User: How can a helical minibinder cover a hydrophobic patch edged by both acidic and basic side chains? The target is a cyclic nucleotide-binding domain-containing protein from the Terrabacteria group.

Target: MEAPTASFVDTLARLSLFADLTHPQLEAVAHSFGEEVFAEGQRVIRQDVTGGGFHVILDGEAQVVIDGQERARLTRGDFFGEIALLTDEVPTADVIATSLLRCMIIPDHELKAFLLKQPSVMYRMLQIEARRLRAANVWNS

Starting binder: QSRRRRRIRRRRRRLLKLIEILLDLFQYVYKNDKGVTKTEKEYFKELERQVKEAVEEEERDEKRE

Co-folded model of the target and the binder:
Amino acid sequence: MEAPTASFVDTLARLSLFADLTHPQLEAVAHSFGEEVFAEGQRVIRQDVTGGGFHVILDGEAQVVIDGQERARLTRGDFFGEIALLTDEVPTADVIATSLLRCMIIPDHELKAFLLKQPSVMYRMLQIEARRLRAANVWNS
Amino acid sequence: QSRRRRRIRRRRRRLLKLIEILLDLFQYVYKNDKGVTKTEKEYFKELERQVKEAVEEEERDEKRE
Repeated sequence: MEAPTASFVDTLARLSLFADLTHPQLEAVAHSFGEEVFAEGQRVIRQDVTGGGFHVILDGEAQVVIDGQERARLTRGDFFGEIALLTDEVPTADVIATSLLRCMIIPDHELKAFLLKQPSVMYRMLQIEARRLRAANVWNS
Repeated sequence: QSRRRRRIRRRRRRLLKLIEILLDLFQYVYKNDKGVTKTEKEYFKELERQVKEAVEEEERDEKRE
């Protein structure tokens, strides 16, 4: 099995989600999970369709579309697909690449175990989701 | 429109559900002392409080509708 590129490991190291991982832990993540590249316009997650996986954006941009309306833009360091996976519900949004998009993907069945094994990642995910919740309350109140 | 308000509330509820699941997982790790720092424990306790407030707020909003 080939070692991951320094570029891949270095990119992971700079993301807030993985900020507390040691270099050996980042290398282990890079060995365990693959990258995938998506073309501009490609639908990465389909609304109401399970099985897409947890995605962390390494480079590029995507849009979140709910019922045909853009609700958010995602860029390097953002992640998606976690809500449906962890709540055992279908995705409520399409995620569509708006540029050449590179992601690290954690398969559906591996995310929970990964978070339990790496609680620092879970801690950072909680921080991010809490900020998203507060932003939604402000916009909607 | 009430449809827009319902969609917004459902999205908020899904985020709350996710955060509650993550807090339960984190509590499991914390109880078993799996490398959780004091700063993380303090943040966890404050986040737990904020989530309880958000859930209570959501319940009050439902009663008004």

Expert: It must bury nonpolar surface without stranding charges away from water or a partner. All structures and binding outcomes here are computed, not measured. Mutations are in the binder, and the residues they touch are the target's; I flag other binder residues as such.

User: R14 forms a salt bridge with E89, hydrogen-bonds to V90's backbone and touches I83 and T92; L15 touches R132 and L133. Is the binder worse after R14L and L15R?

Expert: No, it is predicted to bind better, and this becomes the working design. L14 lies against I83 and E89, while R15 bridges to E82 and E129. Pairing with those acids may outweigh repulsion from nearby R132, though either mutation could be responsible.

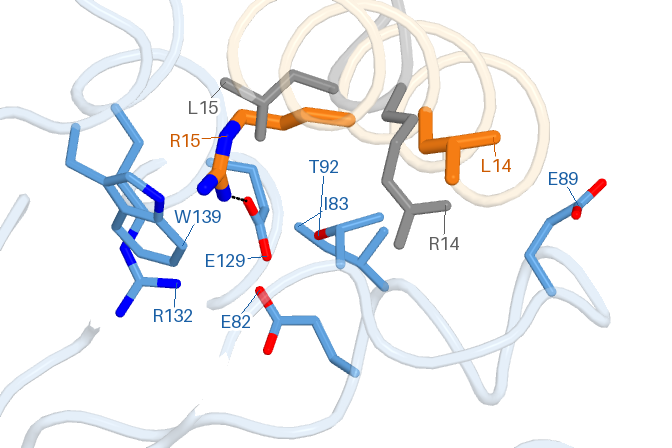
R14L and L15R near E82, I83, E89 and E129, with old side chains gray, new ones orange and target residues blue. Here and below, any dashes link polar atoms that lie close in one sampled model; the text goes by what most predictions agree on, which may be fewer bonds.

User: R11 touches I66, I83 and A93 and hydrogen-bonds to T92; L25 meets K112, L116 and M122. Does R11V with L25R favor binding?

Expert: The pair disfavors predicted binding and is dropped. V11 reaches only T92, and R25 grazes L116 and M122, so lost packing probably explains it.

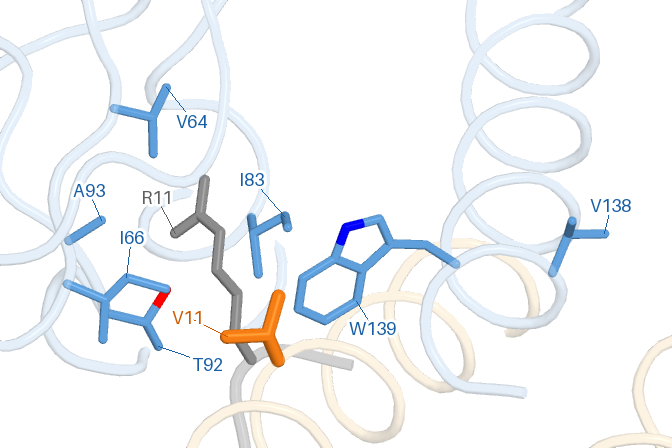
R11V among target I66, I83, T92 and A93.

User: L22 sits against M122, M125 and L126, and F26 against P119, M122 and Y123. Is the target bound less tightly after L22D and F26W?

Expert: Yes, less tightly in the model, so the working design stands. D22 loses M125, and W26 trades P119 for L126. Burying a carboxylate is a likely cost, although the bulkier ring may contribute.

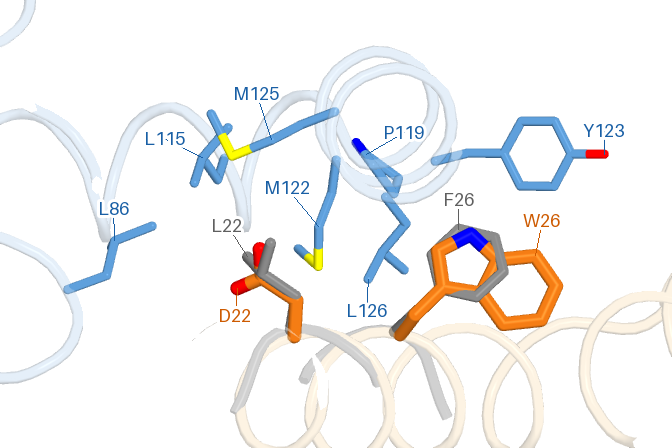
L22D and F26W beside target M122, Y123, M125 and L126.

User: R4 touches D67 and Q69; I8 touches I66 and R71. Do we lose affinity with R4N and I8M?

Expert: No, predicted affinity holds, but the pair is not adopted. N4 hydrogen-bonds to R71 and I66's backbone, while M8 retains only R71. Gains and losses may cancel.

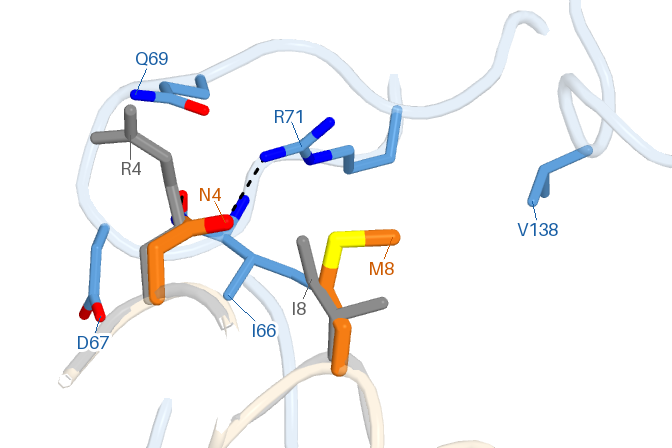
R4N and I8M near target I66, Q69 and R71.

User: L18 lies among E82, I83, L86 and E129, and F26 reaches P119, M122 and Y123. What affinity change is expected from L18Q with F26L?

Expert: A predicted decrease, so both are discarded. Q18 loses I83 and E129, and L26 loses Y123, suggesting poorer coverage of the hydrophobic patch.

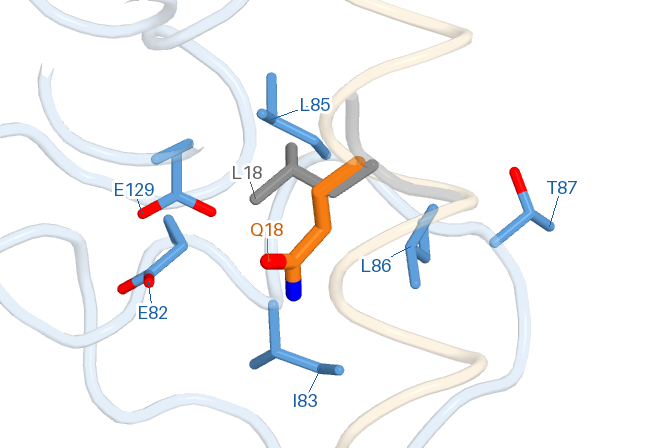
L18Q among target E82, I83, L86 and E129.

User: F26 still has those partners, and E40, on the second helix, grazes Y123. Do F26I and E40Q make a worse binder?

Expert: No, modelled binding improves, and both enter the working design. I26 touches M122, Y123 and L126; Q40 has no lasting target contact. The branched side chain may fit better, but removing a charge could also matter.

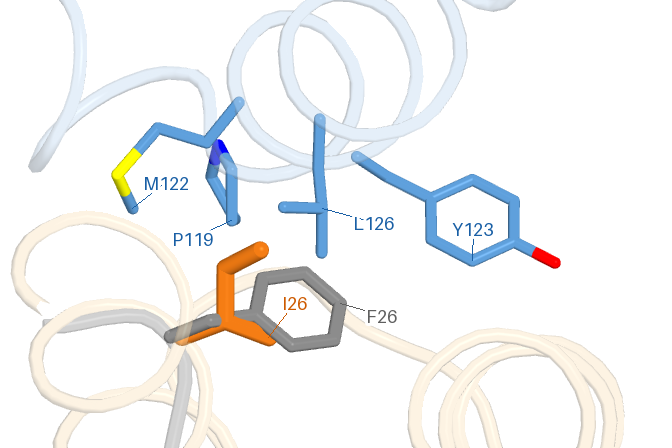
F26I beside target P119, M122, Y123 and L126.

User: I8 rests on I66 and R71, and Y43 on Y123. Does I8L with Y43N favor binding?

Expert: This step favors predicted binding and is kept. L8 touches only R71, N43 makes a backbone hydrogen bond with Y123, and binder R4 gains a hydrogen bond to Q69. These bonds may help, though neither mutation is tested alone.

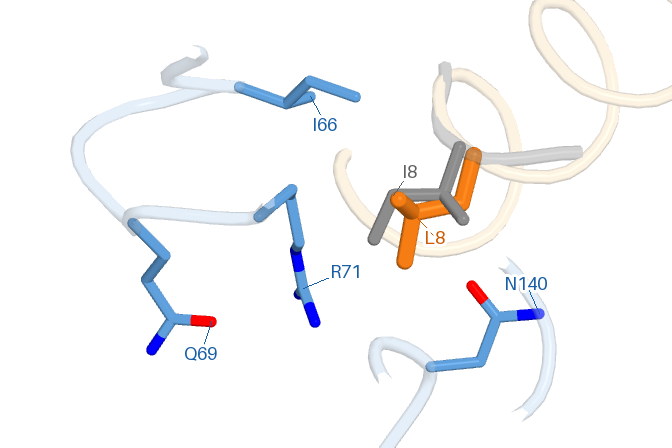
I8L near target I66, Q69 and R71.

User: R10 pairs with E89, and F44 leans on Y123. Is the target held less tightly after R10K and F44Y?

Expert: Yes, computed binding weakens, so neither stays. K10 touches T92 instead of E89, and Y44 only brushes Y123 and L126. The lost salt bridge and looser packing are plausible causes.

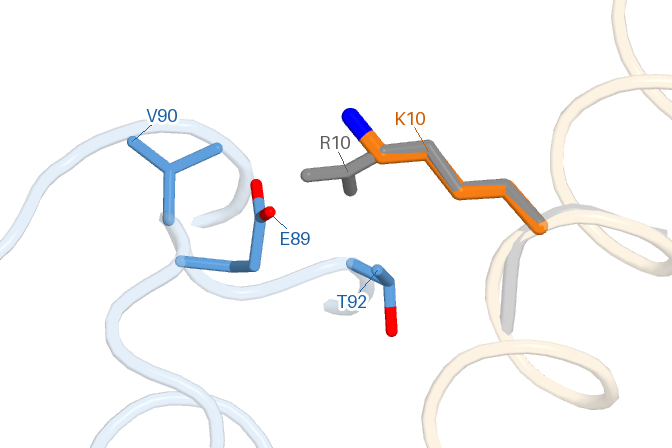
R10K beside target E89, V90 and T92.

User: L14 touches I83 and E89, while R15 bridges E82 and E129. Do L14Q and R15T cost affinity?

Expert: Yes, predicted affinity falls, and the working design is unchanged. Q14 hydrogen-bonds to E89, T92 and V90's backbone, but T15 scarcely reaches I83 and E129. The new bonds apparently cannot replace the lost salt bridges.

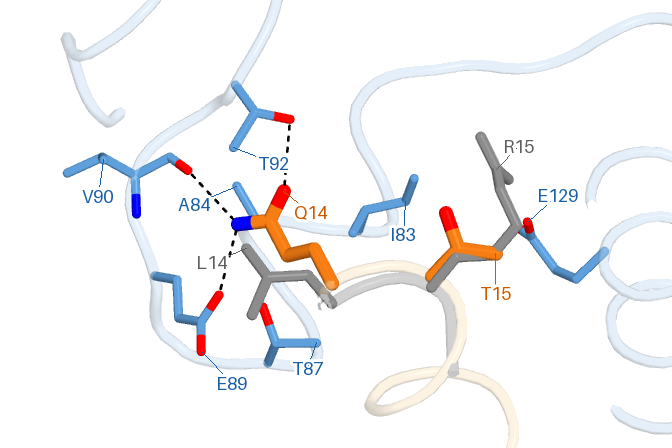
L14Q and R15T near target I83, E89, T92 and E129.

User: L25 meets K112, L116 and M122; K45 has no regular target partner. What is expected for L25W with K45P?

Expert: A decrease in modelled affinity, so we drop them. W25 adds L86 to those contacts, and P45 stays off the target. The contacts do not explain the loss; proline may disrupt the second helix.

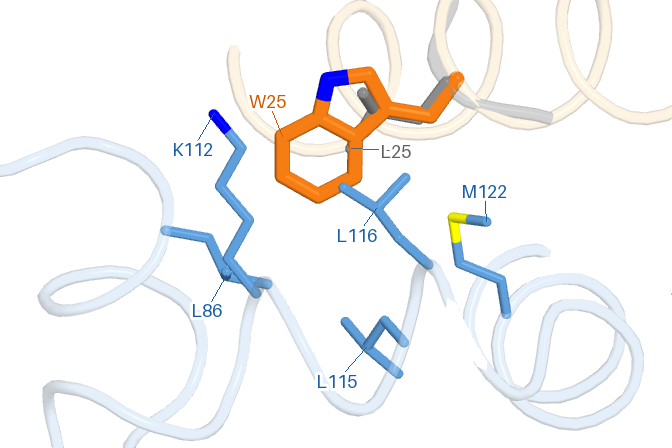
L25W among target L86, K112, L116 and M122.

User: R3 only brushes D67, as D61 does N137. Is the binder worse after R3Q and D61E?

Expert: No, it is predicted to bind about the same, and neither is retained. Both contacts remain marginal, probably leaving little to gain or lose.

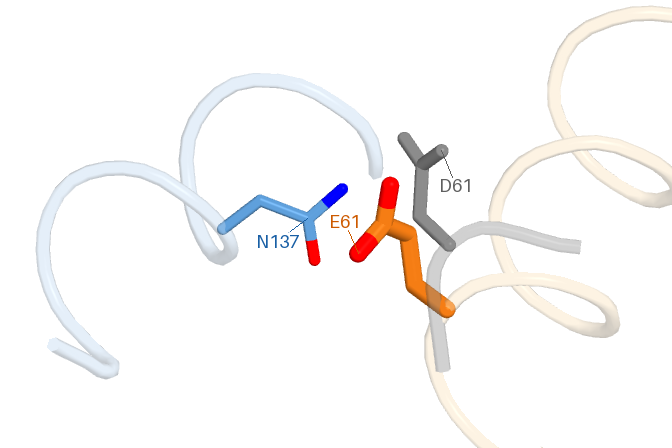
D61E beside target N137.

User: E58 touches L133 and hydrogen-bonds to N137, which D61 grazes. Does E58K with D61Y favor or disfavor binding?

Expert: Neither, by prediction, so the working design stands. K58 keeps only L133, and Y61 finds no steady partner, suggesting these N137 contacts contribute little.

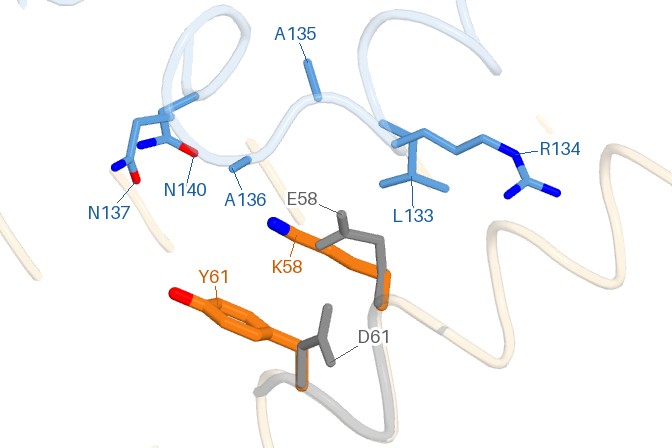
E58K and D61Y near target L133 and N137.

User: R10 pairs with E89, and L18 nestles against I83, L86 and E129. Is binding looser after R10E and L18F?

Expert: Yes, far looser in the prediction, and both are rejected. E10 faces the like-charged E89. F18 adds E82 and M125, but binder L14, R15 and I19 each lose some packing. Repulsion and crowding may both contribute.

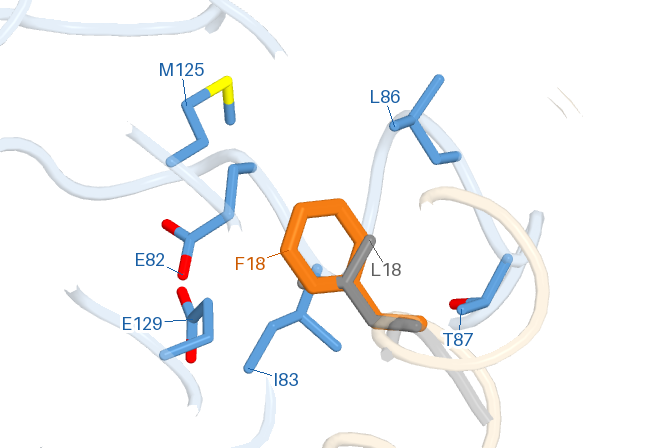
L18F among target I83, L86, M125 and E129.

User: V29 touches P119, and E57 forms a salt bridge with R134. Do we lose affinity with V29A and E57K?

Expert: No, computed affinity is about level, though the pair is not carried forward. A29 still reaches P119, while K57 loses R134, so that bridge appears dispensable.

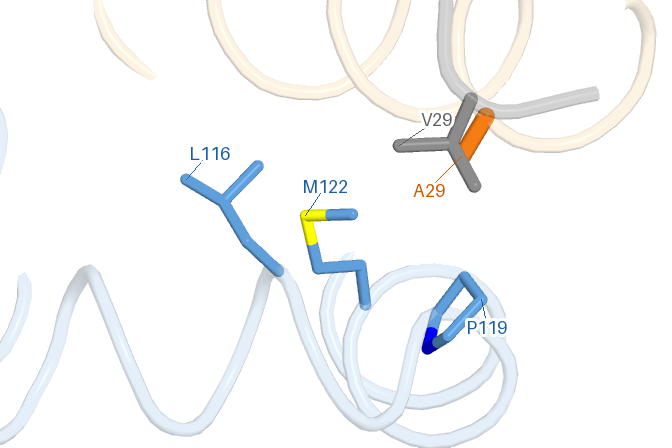
V29A near target L116, P119 and M122.

User: I19 lies against L126, E129 and L133, and E58 against L133 and N137. What change is expected from I19L with E58T?

Expert: A large predicted decrease, so the step is abandoned. The binder cannot be placed reliably on the target, leaving no trustworthy contacts to explain why.

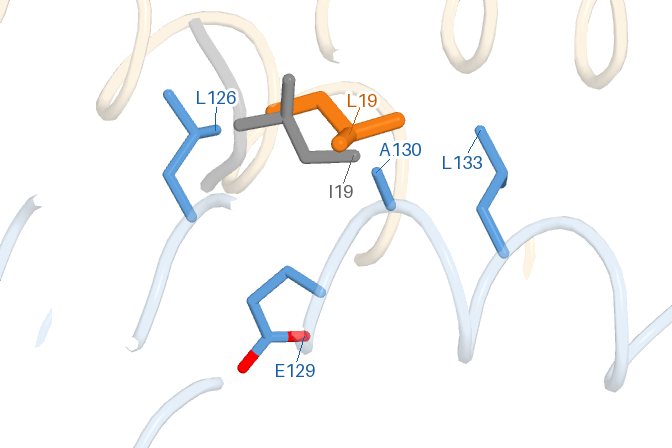
I19L, with the variant overlaid on the earlier design's pose, near target L126, E129 and L133.

User: V29 rests on P119, and V55 skims L133. Do V29I and V55K make a worse binder?

Expert: Yes, far worse in the model, and neither is kept. The binder shifts, I29 meets M122, and K55 has no stable target contact. Added bulk or charge may disturb how the helices sit.

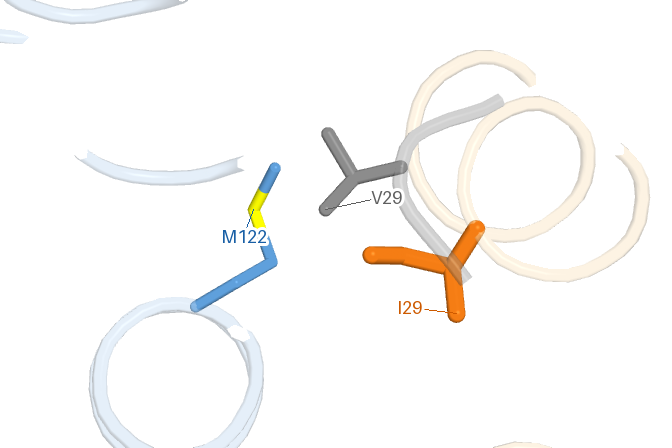
V29I beside target M122, with the old binder overlaid on the new pose.

User: R4 hydrogen-bonds to Q69 but lies near the like-charged R71; E58 contacts L133 and N137. Does R4L with E58T favor binding?

Expert: It favors predicted binding, and both are kept. L4 settles against I66 and Q69, plausibly replacing repulsion with nonpolar contact. T58 retains L133 and the N137 hydrogen bond. Its acceptance here suggests that I19L drove the earlier loss.

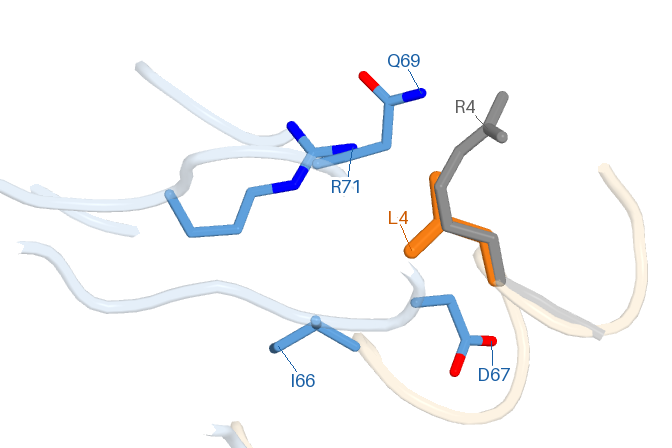
R4L near target I66, D67, Q69 and R71.

User: Which design is best overall, and what does this target want?

Expert: The working design now carries R4L, I8L, R14L, L15R, F26I, E40Q, Y43N and E58T, and is predicted to bind far better than the start, with a confidently modelled interface.

Final binder: QSRLRRRLRRRRRLRLKLIEILLDLIQYVYKNDKGVTKTQKENFKELERQVKEAVEETERDEKRE

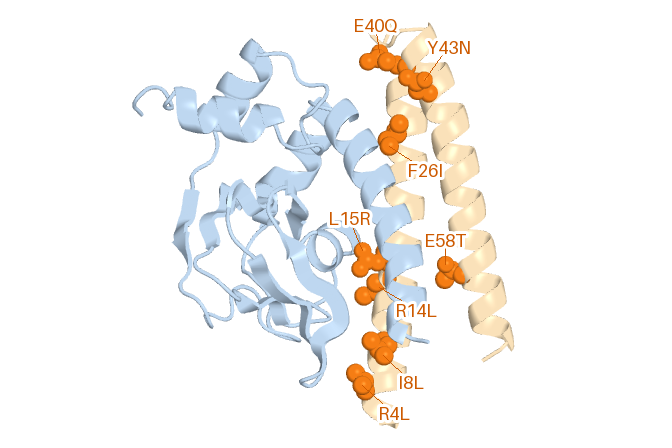
The final complex, with the target pale blue, the binder pale orange and side chains changed from the start as orange spheres.

The predictions favor an aliphatic face on the binder's first helix. Binder L14 and L18 cover target I83, while binder I19, L22, L25 and I26 cover target L116, M122, L126 and L133. Binder L4 extends this face to target I66.

Around it, they favor long basic side chains with suitable partners: binder R15 with target E82 and E129, binder R7 with target D48 and D67, and binder R11 with target T92. On the binder's second helix, N43, F44 and L47 add support at target Y123.

Because mutations come in pairs, individual blame remains an inference. Still, the predictions argue against polar or charged side chains at binder positions 18, 22 and 25, shortening R11 or R15, an acid facing target E89, and proline within a helix. Even conservative changes such as I19L and V29I warrant caution, and larger aromatics can add contacts without improving predicted binding.